# Shaping a minibinder for a bacterial phosphoribohydrolase

An exposed β-strand poses a mixed chemical problem: its backbone offers hydrogen bonds, while greasy and charged side chains lie close together around it. The target here, a bacterial cytokinin riboside 5'-monophosphate phosphoribohydrolase, presents such a strand beside a helix and a loop. An 87-residue minibinder meets this surface mainly with its first strand and first helix. Every structure, and every gain, loss or tie described here, is a computed estimate rather than a measurement.

Target sequence: MNSICVFCGSSAGSDPAYAGAARLLGRTLAKGGTTLVYGGGHVGLMGVVADAALEAGGEVVGVMPRALVEREIGHTDLTKLHVVGSMHERKALMSDLSEGFIALPGGNGTLEEFFEVLTWAQLGEHGKPCGILNVAGYYDPLLAVFDNMVGEEFLKPEHRELVLVEEDPSILLGRFEIYEPPKTVKWIGESEK

Starting binder sequence: MKKRSRTREVTLYNLTEDEAEEIIKLFRKILKKSKAKGLLLTLRIKDEDYEDGSYLKIRIDPDGNITPEEASSEDYKKFLKRLKKSQ

This is the structural model for those sequences.
């Protein structure tokens, strides 16, 4: 894997384990020679993961919409910063720059970004791995929602398997290295929605 | 381990001329307050009149001086003059 996109919170959250996992992910990516692609911010877990990758000698690329640059100048020491015209262009470029996607703990923005790339994988628009680092059980409620979707037949079991879940960054990245997208992803004309 | 260079690299995508000029002014102000040695900026303007795949690459020093590294079309050469004029 040459590059991984990380979605995470603009706060550090309530449990120091969240920042600890962000630091470990950042160091693990850097040591493996994998570029960190992220939203370009310097606060919360975004700043923690970026700082850890840079301190370990890794490459860090931020992508920010023009509208946010004035408010959040972004991380001043990033290897590269891409400024785009809109949030839609930001998400498109982050995806294009990345060979896989990881969600750390975060709020609505983190989940919105993760669900977008997950939905594109489900529709067959990309074959890139989508993973969750379930730090300290933070994502247990979300995983229960996915399981409920399967049980209520709103989500196919093969699409549920698109979400790779681990607690350890090295294990998750190891799964990314051998990832094969499901063969059962159907064209829209053949699938029941 | 030796620190990497503090030259920041910025790429501006799909901005209009006016939007790009405003962002560049902002980065010039920020650069003056930062510890960075300079800014390497690559720019692709969103405009029909610009040739597809064309770009402008400039270096901005902490004093705000602009040094062109590459201007791939006449439209970018004109835009560069506009940037220098707005100092």
């Amino acid at each position: 894997m040459n590059s991984i996109c990380v979605f995470c919170g603009s706060s550090a959250g309530s449990d120091p384990a969240y920042a600890g996992a962000a630091r470990l992910l950042g160091r693990t990516l850097a040591k493996g020679g994998t570029t960190l692609v992220y939203g370009g911010g310097h606060v919360g877990l975004m700043g923690v993961v970026a700082d850890a990758a840079l301190e370990a000698g890794g490459e860090v690329v931020g992508v920010m919409p023009r509208a946010l640059v004035e408010r959040e100048i972004g991380h001043t020491d990033l290897t590269k910063l891409h400024v785009v015209g809109s949030m839609h262009e930001r998400k498109a470029l982050m995806s294009d720059l990345s060979e896989g996607f990881i969600a750390l703990p975060g709020g609505n923005g983190t989940l919105e970004e993760f669900f977008e790339v997950l939905t594109w994988a489900q529709l067959g628009e990309h074959g890139k791995p989508c993973g969750i680092l379930n730090v300290a059980g933070y994502y247990d409620p979300l995983l229960a929602v996915f399981d409920n979707m399967v049980g209520e037949e709103f989500l196919k079991p093969e699409h549920r398997e698109l979400v790779l879940v681990e607690e350890d960054p090295s294990i998750l990245l190891g799964r990314f290295e051998i990832y094969e997208p499901p063969k059962t992803v159907k064209w829209i004309g053949e699938s029941e929605k | 381990m030796k620190k990497r260079s503090r030259t920041r690299e910025v790429t501006l995508y799909n901005l209009t001329e006016d939007e790009a000029e405003e962002i560049i002014k902002l980065f010039r102000k920020i650069l003056k307050k930062s510890k960075a040695k300079g800014l390497l900026l690559t720019l692709r303007i969103k405009d029909e009149d610009y040739e597809d795949g064309s770009y402008l690459k400039i270096r901005i020093d902490p004093d705000g001086n602009i040094t062109p590294e590459e201007a791939s079309s006449e439209d970018y050469k004109k835009f560069l003059k506009r940037l220098k004029k707005s100092q």

The target's strand runs from K80 to V84, and the neighbouring helix carries R66, V69 and E70. Each mutant makes one replacement in the current lead, the best binder so far, and is compared with it.

## 1. E22M

E22, in the binder's first helix, only grazes the target's R66. Is the prediction a gain, a loss or no change from E22M?

No appreciable change. Methionine grazes R66 too, so this position probably lies too far out for its charge to matter much. The starting design remains the current lead.

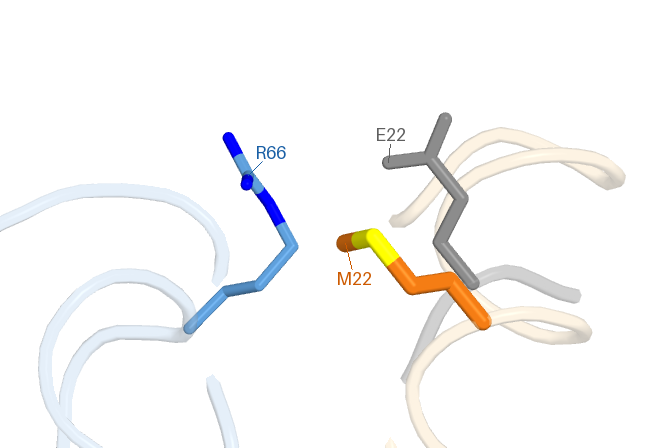
E22M beside the target's R66, with the old side chain in gray, the new one in orange and target residues in blue. In every panel, a dashed line is a polar contact in that particular model; the text counts only contacts that most of the models share.

## 2. V10I

The binder's strand residue V10 makes only glancing contact with the target's L81 and V83. Is the V10I variant predicted to weaken or strengthen the association?

It does neither. Isoleucine, also branched and nonpolar, makes the same faint contacts despite its extra carbon. V10 stays.

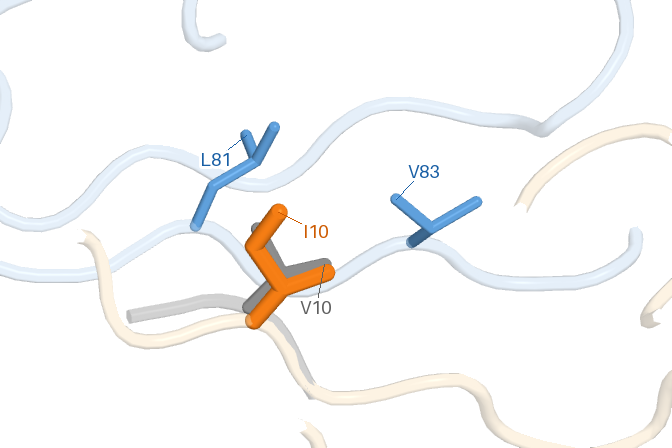
V10I with the target's L81 and V83.

## 3. L15F

L15, in the loop after the binder's first strand, rests against the target's R66. Would you expect L15F to loosen the binder's hold?

No, the predicted hold is about the same. Phenylalanine touches R66 and also the target's V83. Meanwhile the binder's I23 trades R66 for the target's V69, and its L26 and F27 lose the target's V69 and L81, respectively. These changes may cancel out, and L15 stays.

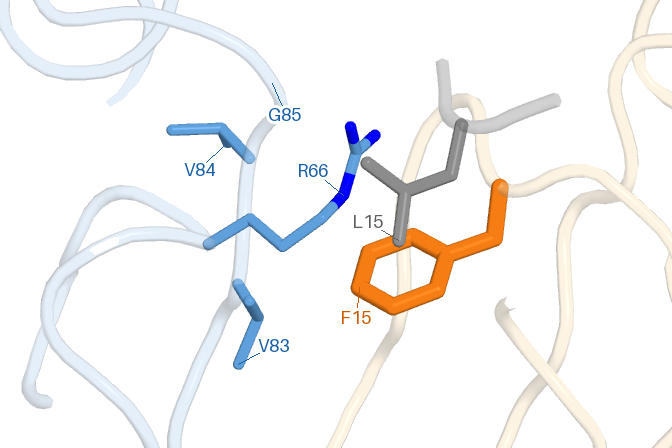
L15F with the target's R66, V83, V84 and G85.

## 4. E9D

The binder's strand residue E9 lies against the target's K80 and forms a backbone hydrogen bond with the target's L81. Would E9D be a predicted gain or loss for binding?

Neither one. Aspartate keeps both interactions, and the binder's I23 picks up the target's V69. A shorter acid seems to serve equally well beside the lysine. The replacement is not kept.

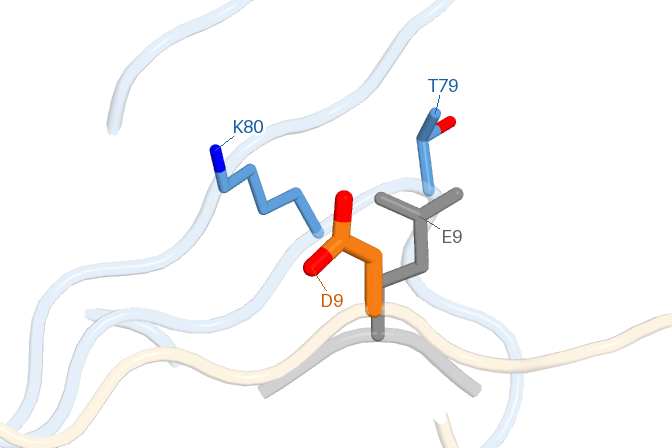
E9D with the target's T79 and K80.

## 5. E19R

E19, in the binder's first helix, lies against the target's R66 and forms a salt bridge with it. Would E19R strengthen the predicted grip?

No, it weakens it greatly, and the mutant cannot be placed reliably on the target. Reversing the charge presumably turns attraction to R66 into repulsion. E19 stays.

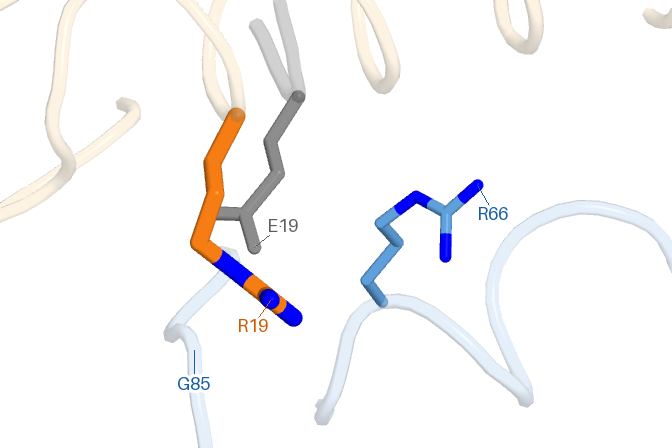
E19R with the target's R66 and G85.

## 6. Y13T

Y13, on the binder's strand, hydrogen-bonds to the target's H82, touches its H82, V84 and L93, and pairs with the backbone of its V83. Gain, loss or no change in predicted binding from Y13T?

A gain. Threonine keeps only the backbone bond to V83, so the contacts do not explain the improvement. Its β-branched side chain may favor the strand shape needed for pairing. This mutant becomes the current lead.

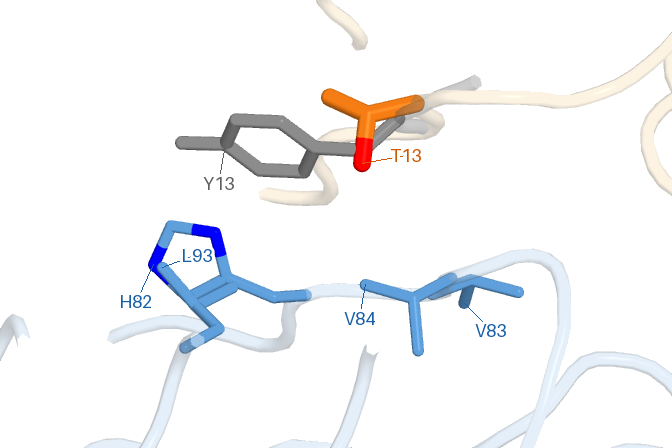
Y13T with the target's H82, V83, V84 and L93.

## 7. L12D

The binder's L12 leans from the strand onto the target's V83. Does the L12D variant weaken or strengthen the modelled association?

It weakens it severely, leaving no trustworthy bound arrangement. Aspartate probably cannot reproduce leucine's fit against V83, and a charge is costly to bury beside a nonpolar side chain. L12 stays.

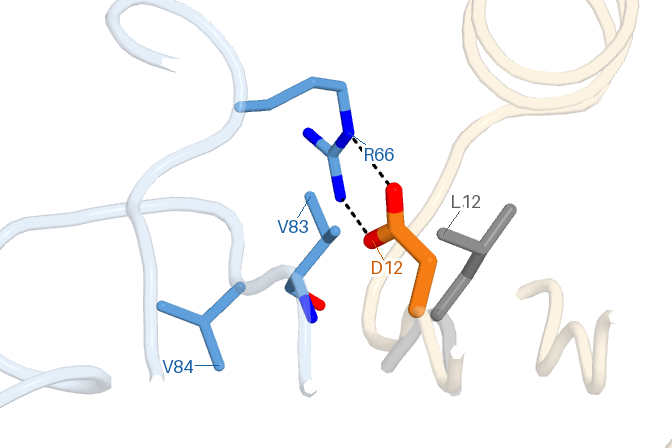
L12D with the target's R66, V83 and V84.

## 8. L12I

The same binder leucine, touching the target's V83, now becomes its isomer. Would you expect L12I to loosen the hold?

Yes, the predicted hold loosens sharply, and again the binding mode is uncertain. Isoleucine is just as greasy but branches closer to the backbone. Together with L12D, this suggests that the position needs leucine's shape as well as its nonpolar character. L12 is retained.

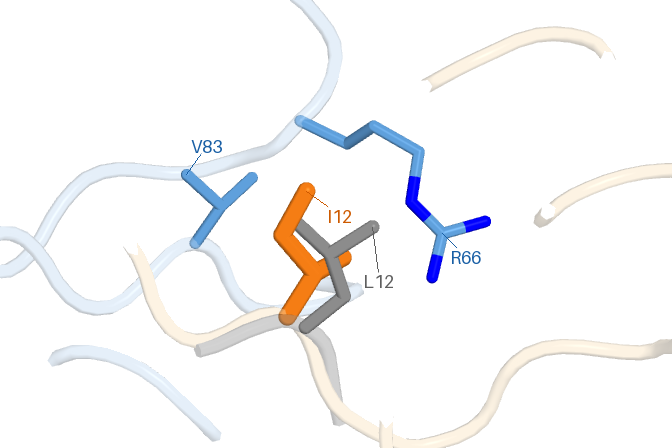
L12I with the target's R66 and V83.

## 9. T11V

The binder's strand residue T11 touches the target's H82 and forms backbone hydrogen bonds with its L81 and V83. Would T11V be a gain or a loss for computed binding?

A large loss. Valine keeps those interactions and adds the target's K80, but the binder shifts. Its R8 gains the target's D77, while its N14, E19 and F27 lose their packing against the target's E89, R66 and V83, respectively. Since valine differs by a methyl in place of a hydroxyl, polarity may matter beside H82 and K80. T11 stays.

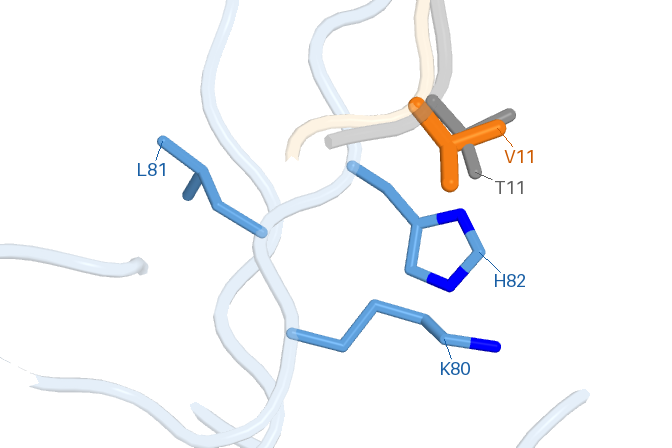
T11V with the target's K80, L81 and H82.

## 10. R8N

In the current lead, the binder's strand residue R8 rests on T76 in the target's loop. Would R8N strengthen the modelled grip?

No, the grip is far weaker, and no dependable complex emerges. Short, polar asparagine probably cannot replace the long hydrocarbon stem that arginine offers the loop. The replacement is dropped.

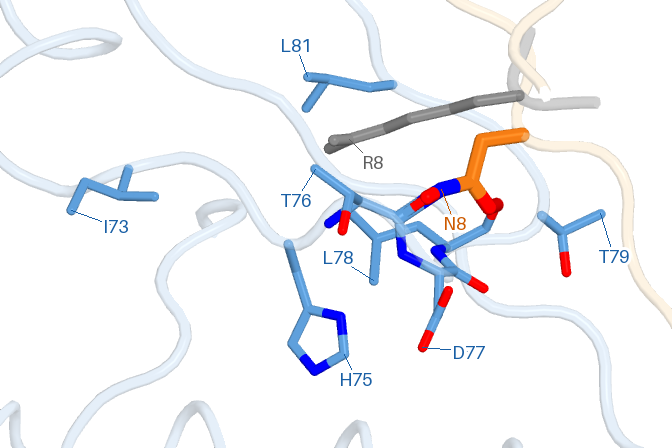
R8N beside the target's I73, H75 to T79, and L81.

## 11. T11E

The binder's T11 still touches the target's H82 and pairs with the backbone of its L81 and V83. Is the forecast a gain, a loss or no change from T11E?

Essentially no change. Glutamate keeps those interactions and forms a salt bridge with the target's K80, while the binder's F27 loses the target's V83. That glutamate is tolerated where valine is not fits a preference for polarity, though the new bridge brings no net benefit. T11 stays.

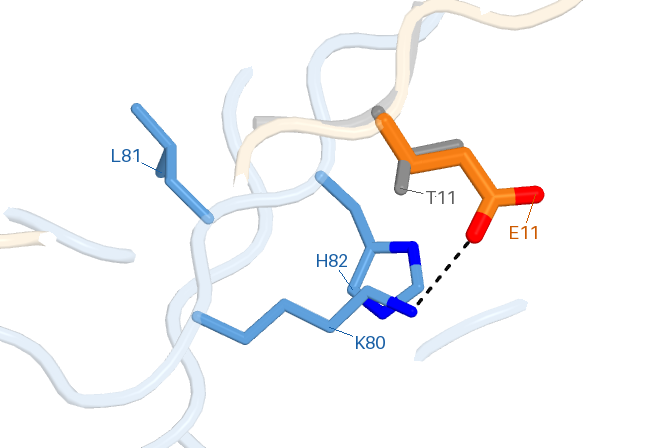
T11E with the target's K80, L81 and H82.

## 12. L15G

The binder's loop residue L15 lies against the target's R66. Is the L15G variant expected to weaken or strengthen the association?

It weakens it markedly, and the binder's position becomes uncertain. Glycine removes the side chain and makes the loop more flexible. Since phenylalanine is tolerated, the position seems to need nonpolar bulk rather than one exact shape. L15 stays.

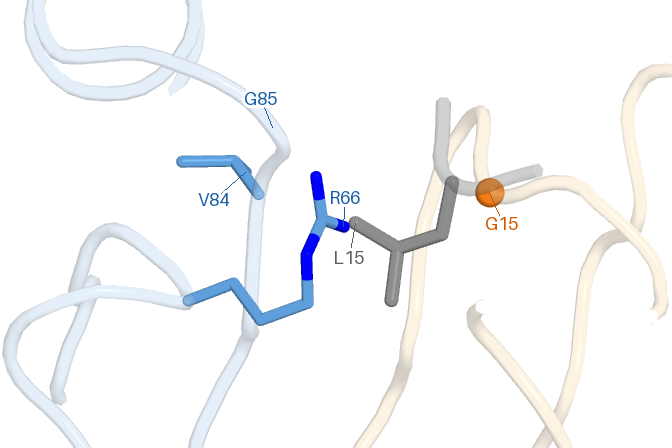
L15G with the target's R66, V84 and G85.

## 13. F27W

In the current lead, F27 on the binder's first helix touches the target's V69 and V83. Would you expect F27W to loosen the hold?

Yes, the computed hold is much looser. Tryptophan touches the same valines, so the contacts alone give no explanation. Its larger ring system may fit poorly in the space between the two proteins. F27 stays.

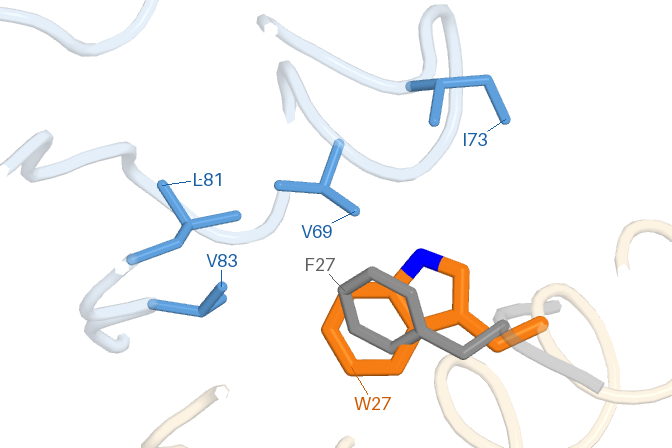
F27W with the target's V69, I73, L81 and V83.

## 14. R8M

The binder's R8 rests on the target's loop residue T76. Would R8M be a gain or a loss for predicted binding?

A gain. Methionine keeps T76 and reaches the target's L78 and L81, and the binder's S34 now meets T76 as well. Length appears useful here, given the result with asparagine, and an uncharged tip likely suits the leucines better than arginine's does. This mutant becomes the current lead, carrying both Y13T and R8M.

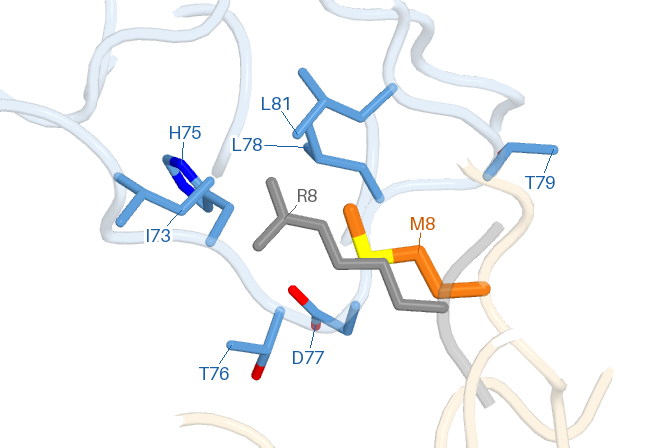
R8M beside the target's I73, H75 to T79, and L81.

## 15. L26D

L26, in the binder's first helix, covers the target's V69 and E70. Would L26D strengthen the computed grip?

No, it weakens it substantially. Aspartate loses V69 and only brushes E70. The binder's V10 gains the target's L81, but its T11, N14 and I23 lose their packing against the target's H82, E89 and V69, respectively. Uncovering the valine and placing an acid near a glutamate probably both hurt. L26 stays.

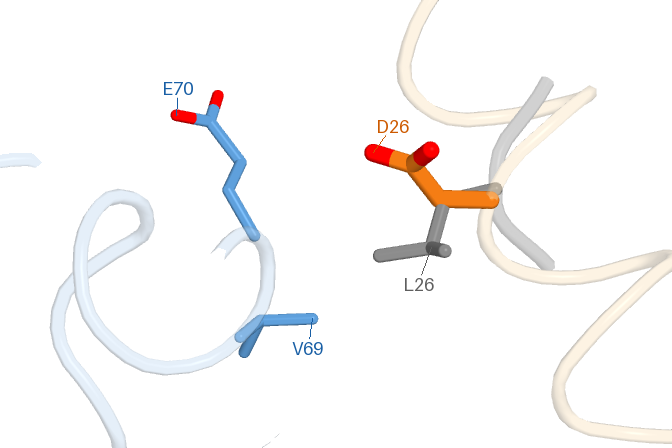
L26D with the target's V69 and E70.

## 16. T13F

The binder's T13 engages the target only through a backbone hydrogen bond with V83. Gain, loss or no change in modelled binding from T13F?

A loss. Phenylalanine keeps that bond and adds no contact, so the contacts again leave the result unexplained. Both aromatic residues tried here trail threonine, suggesting that a small, β-branched side chain suits this end of the strand. T13 stays.

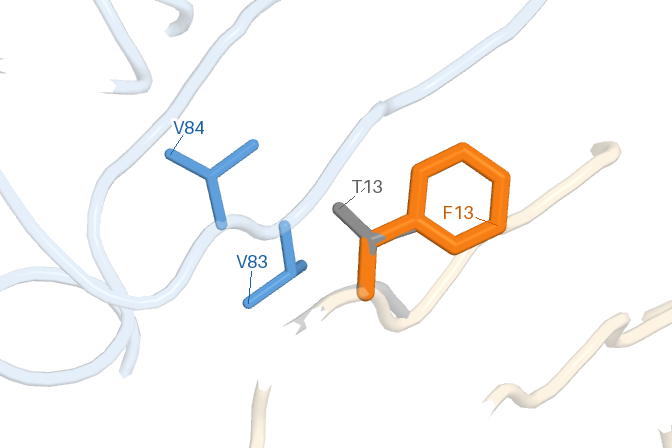
T13F with the target's V83 and V84.

## 17. N14S

The binder's loop residue N14 lies against the target's E89 and hydrogen-bonds to it. Is the N14S variant predicted to weaken or strengthen the association?

It does neither. Serine gives up the packing but keeps the hydrogen bond, which suggests that a small donor is enough. N14 stays.

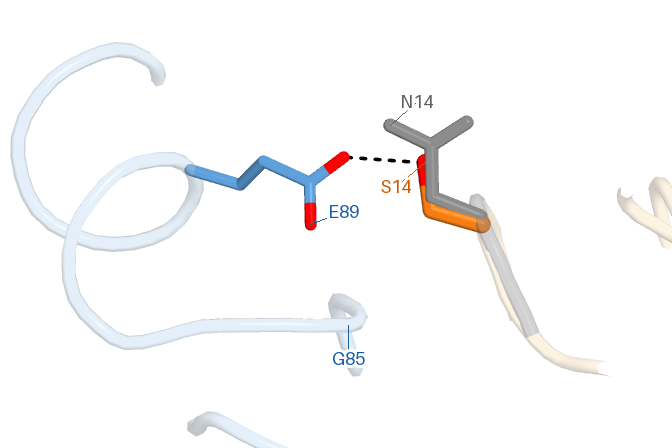
N14S with the target's G85 and E89.

## What this target wants from a binder

The best design overall carries Y13T and R8M, and is predicted to bind far better than the starting design, with a confidently modelled interface.

Final binder sequence: MKKRSRTMEVTLTNLTEDEAEEIIKLFRKILKKSKAKGLLLTLRIKDEDYEDGSYLKIRIDPDGNITPEEASSEDYKKFLKRLKKSQ

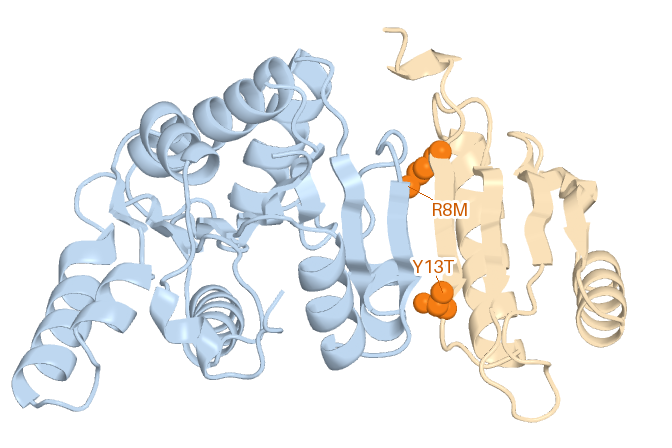
The final complex, with the target in pale blue, the binder in pale orange and the side chains that differ from the start as orange spheres.

The predictions favor a binder strand that pairs, through positions 9, 11 and 13, with the backbone of the target's T79, L81 and V83. Along this strand they favor a long nonpolar side chain at 8, reaching the target's T76, L78 and L81, and leucine at 12 against its V83. Either acid serves at 9. Position 11 appears to need polarity, with threonine hydrogen-bonding to the target's H82 in the final model, and threonine outperforms aromatic rings at 13.

Beyond the strand, they favor a hydrogen-bond donor at binder position 14 for the target's E89, and nonpolar bulk at 15 and an acid at 19 for its R66. The binder's L26 and F27 cover the target's V69, joined by I23, while its I30 meets the target's I73; these two isoleucines go untested. Binder positions 10 and 22 tolerate the replacements tried.

The predictions warn against a short polar side chain at binder position 8, valine at 11, aspartate or even isoleucine at 12, glycine at 15, a positive charge at 19, an acid at 26 and tryptophan at 27.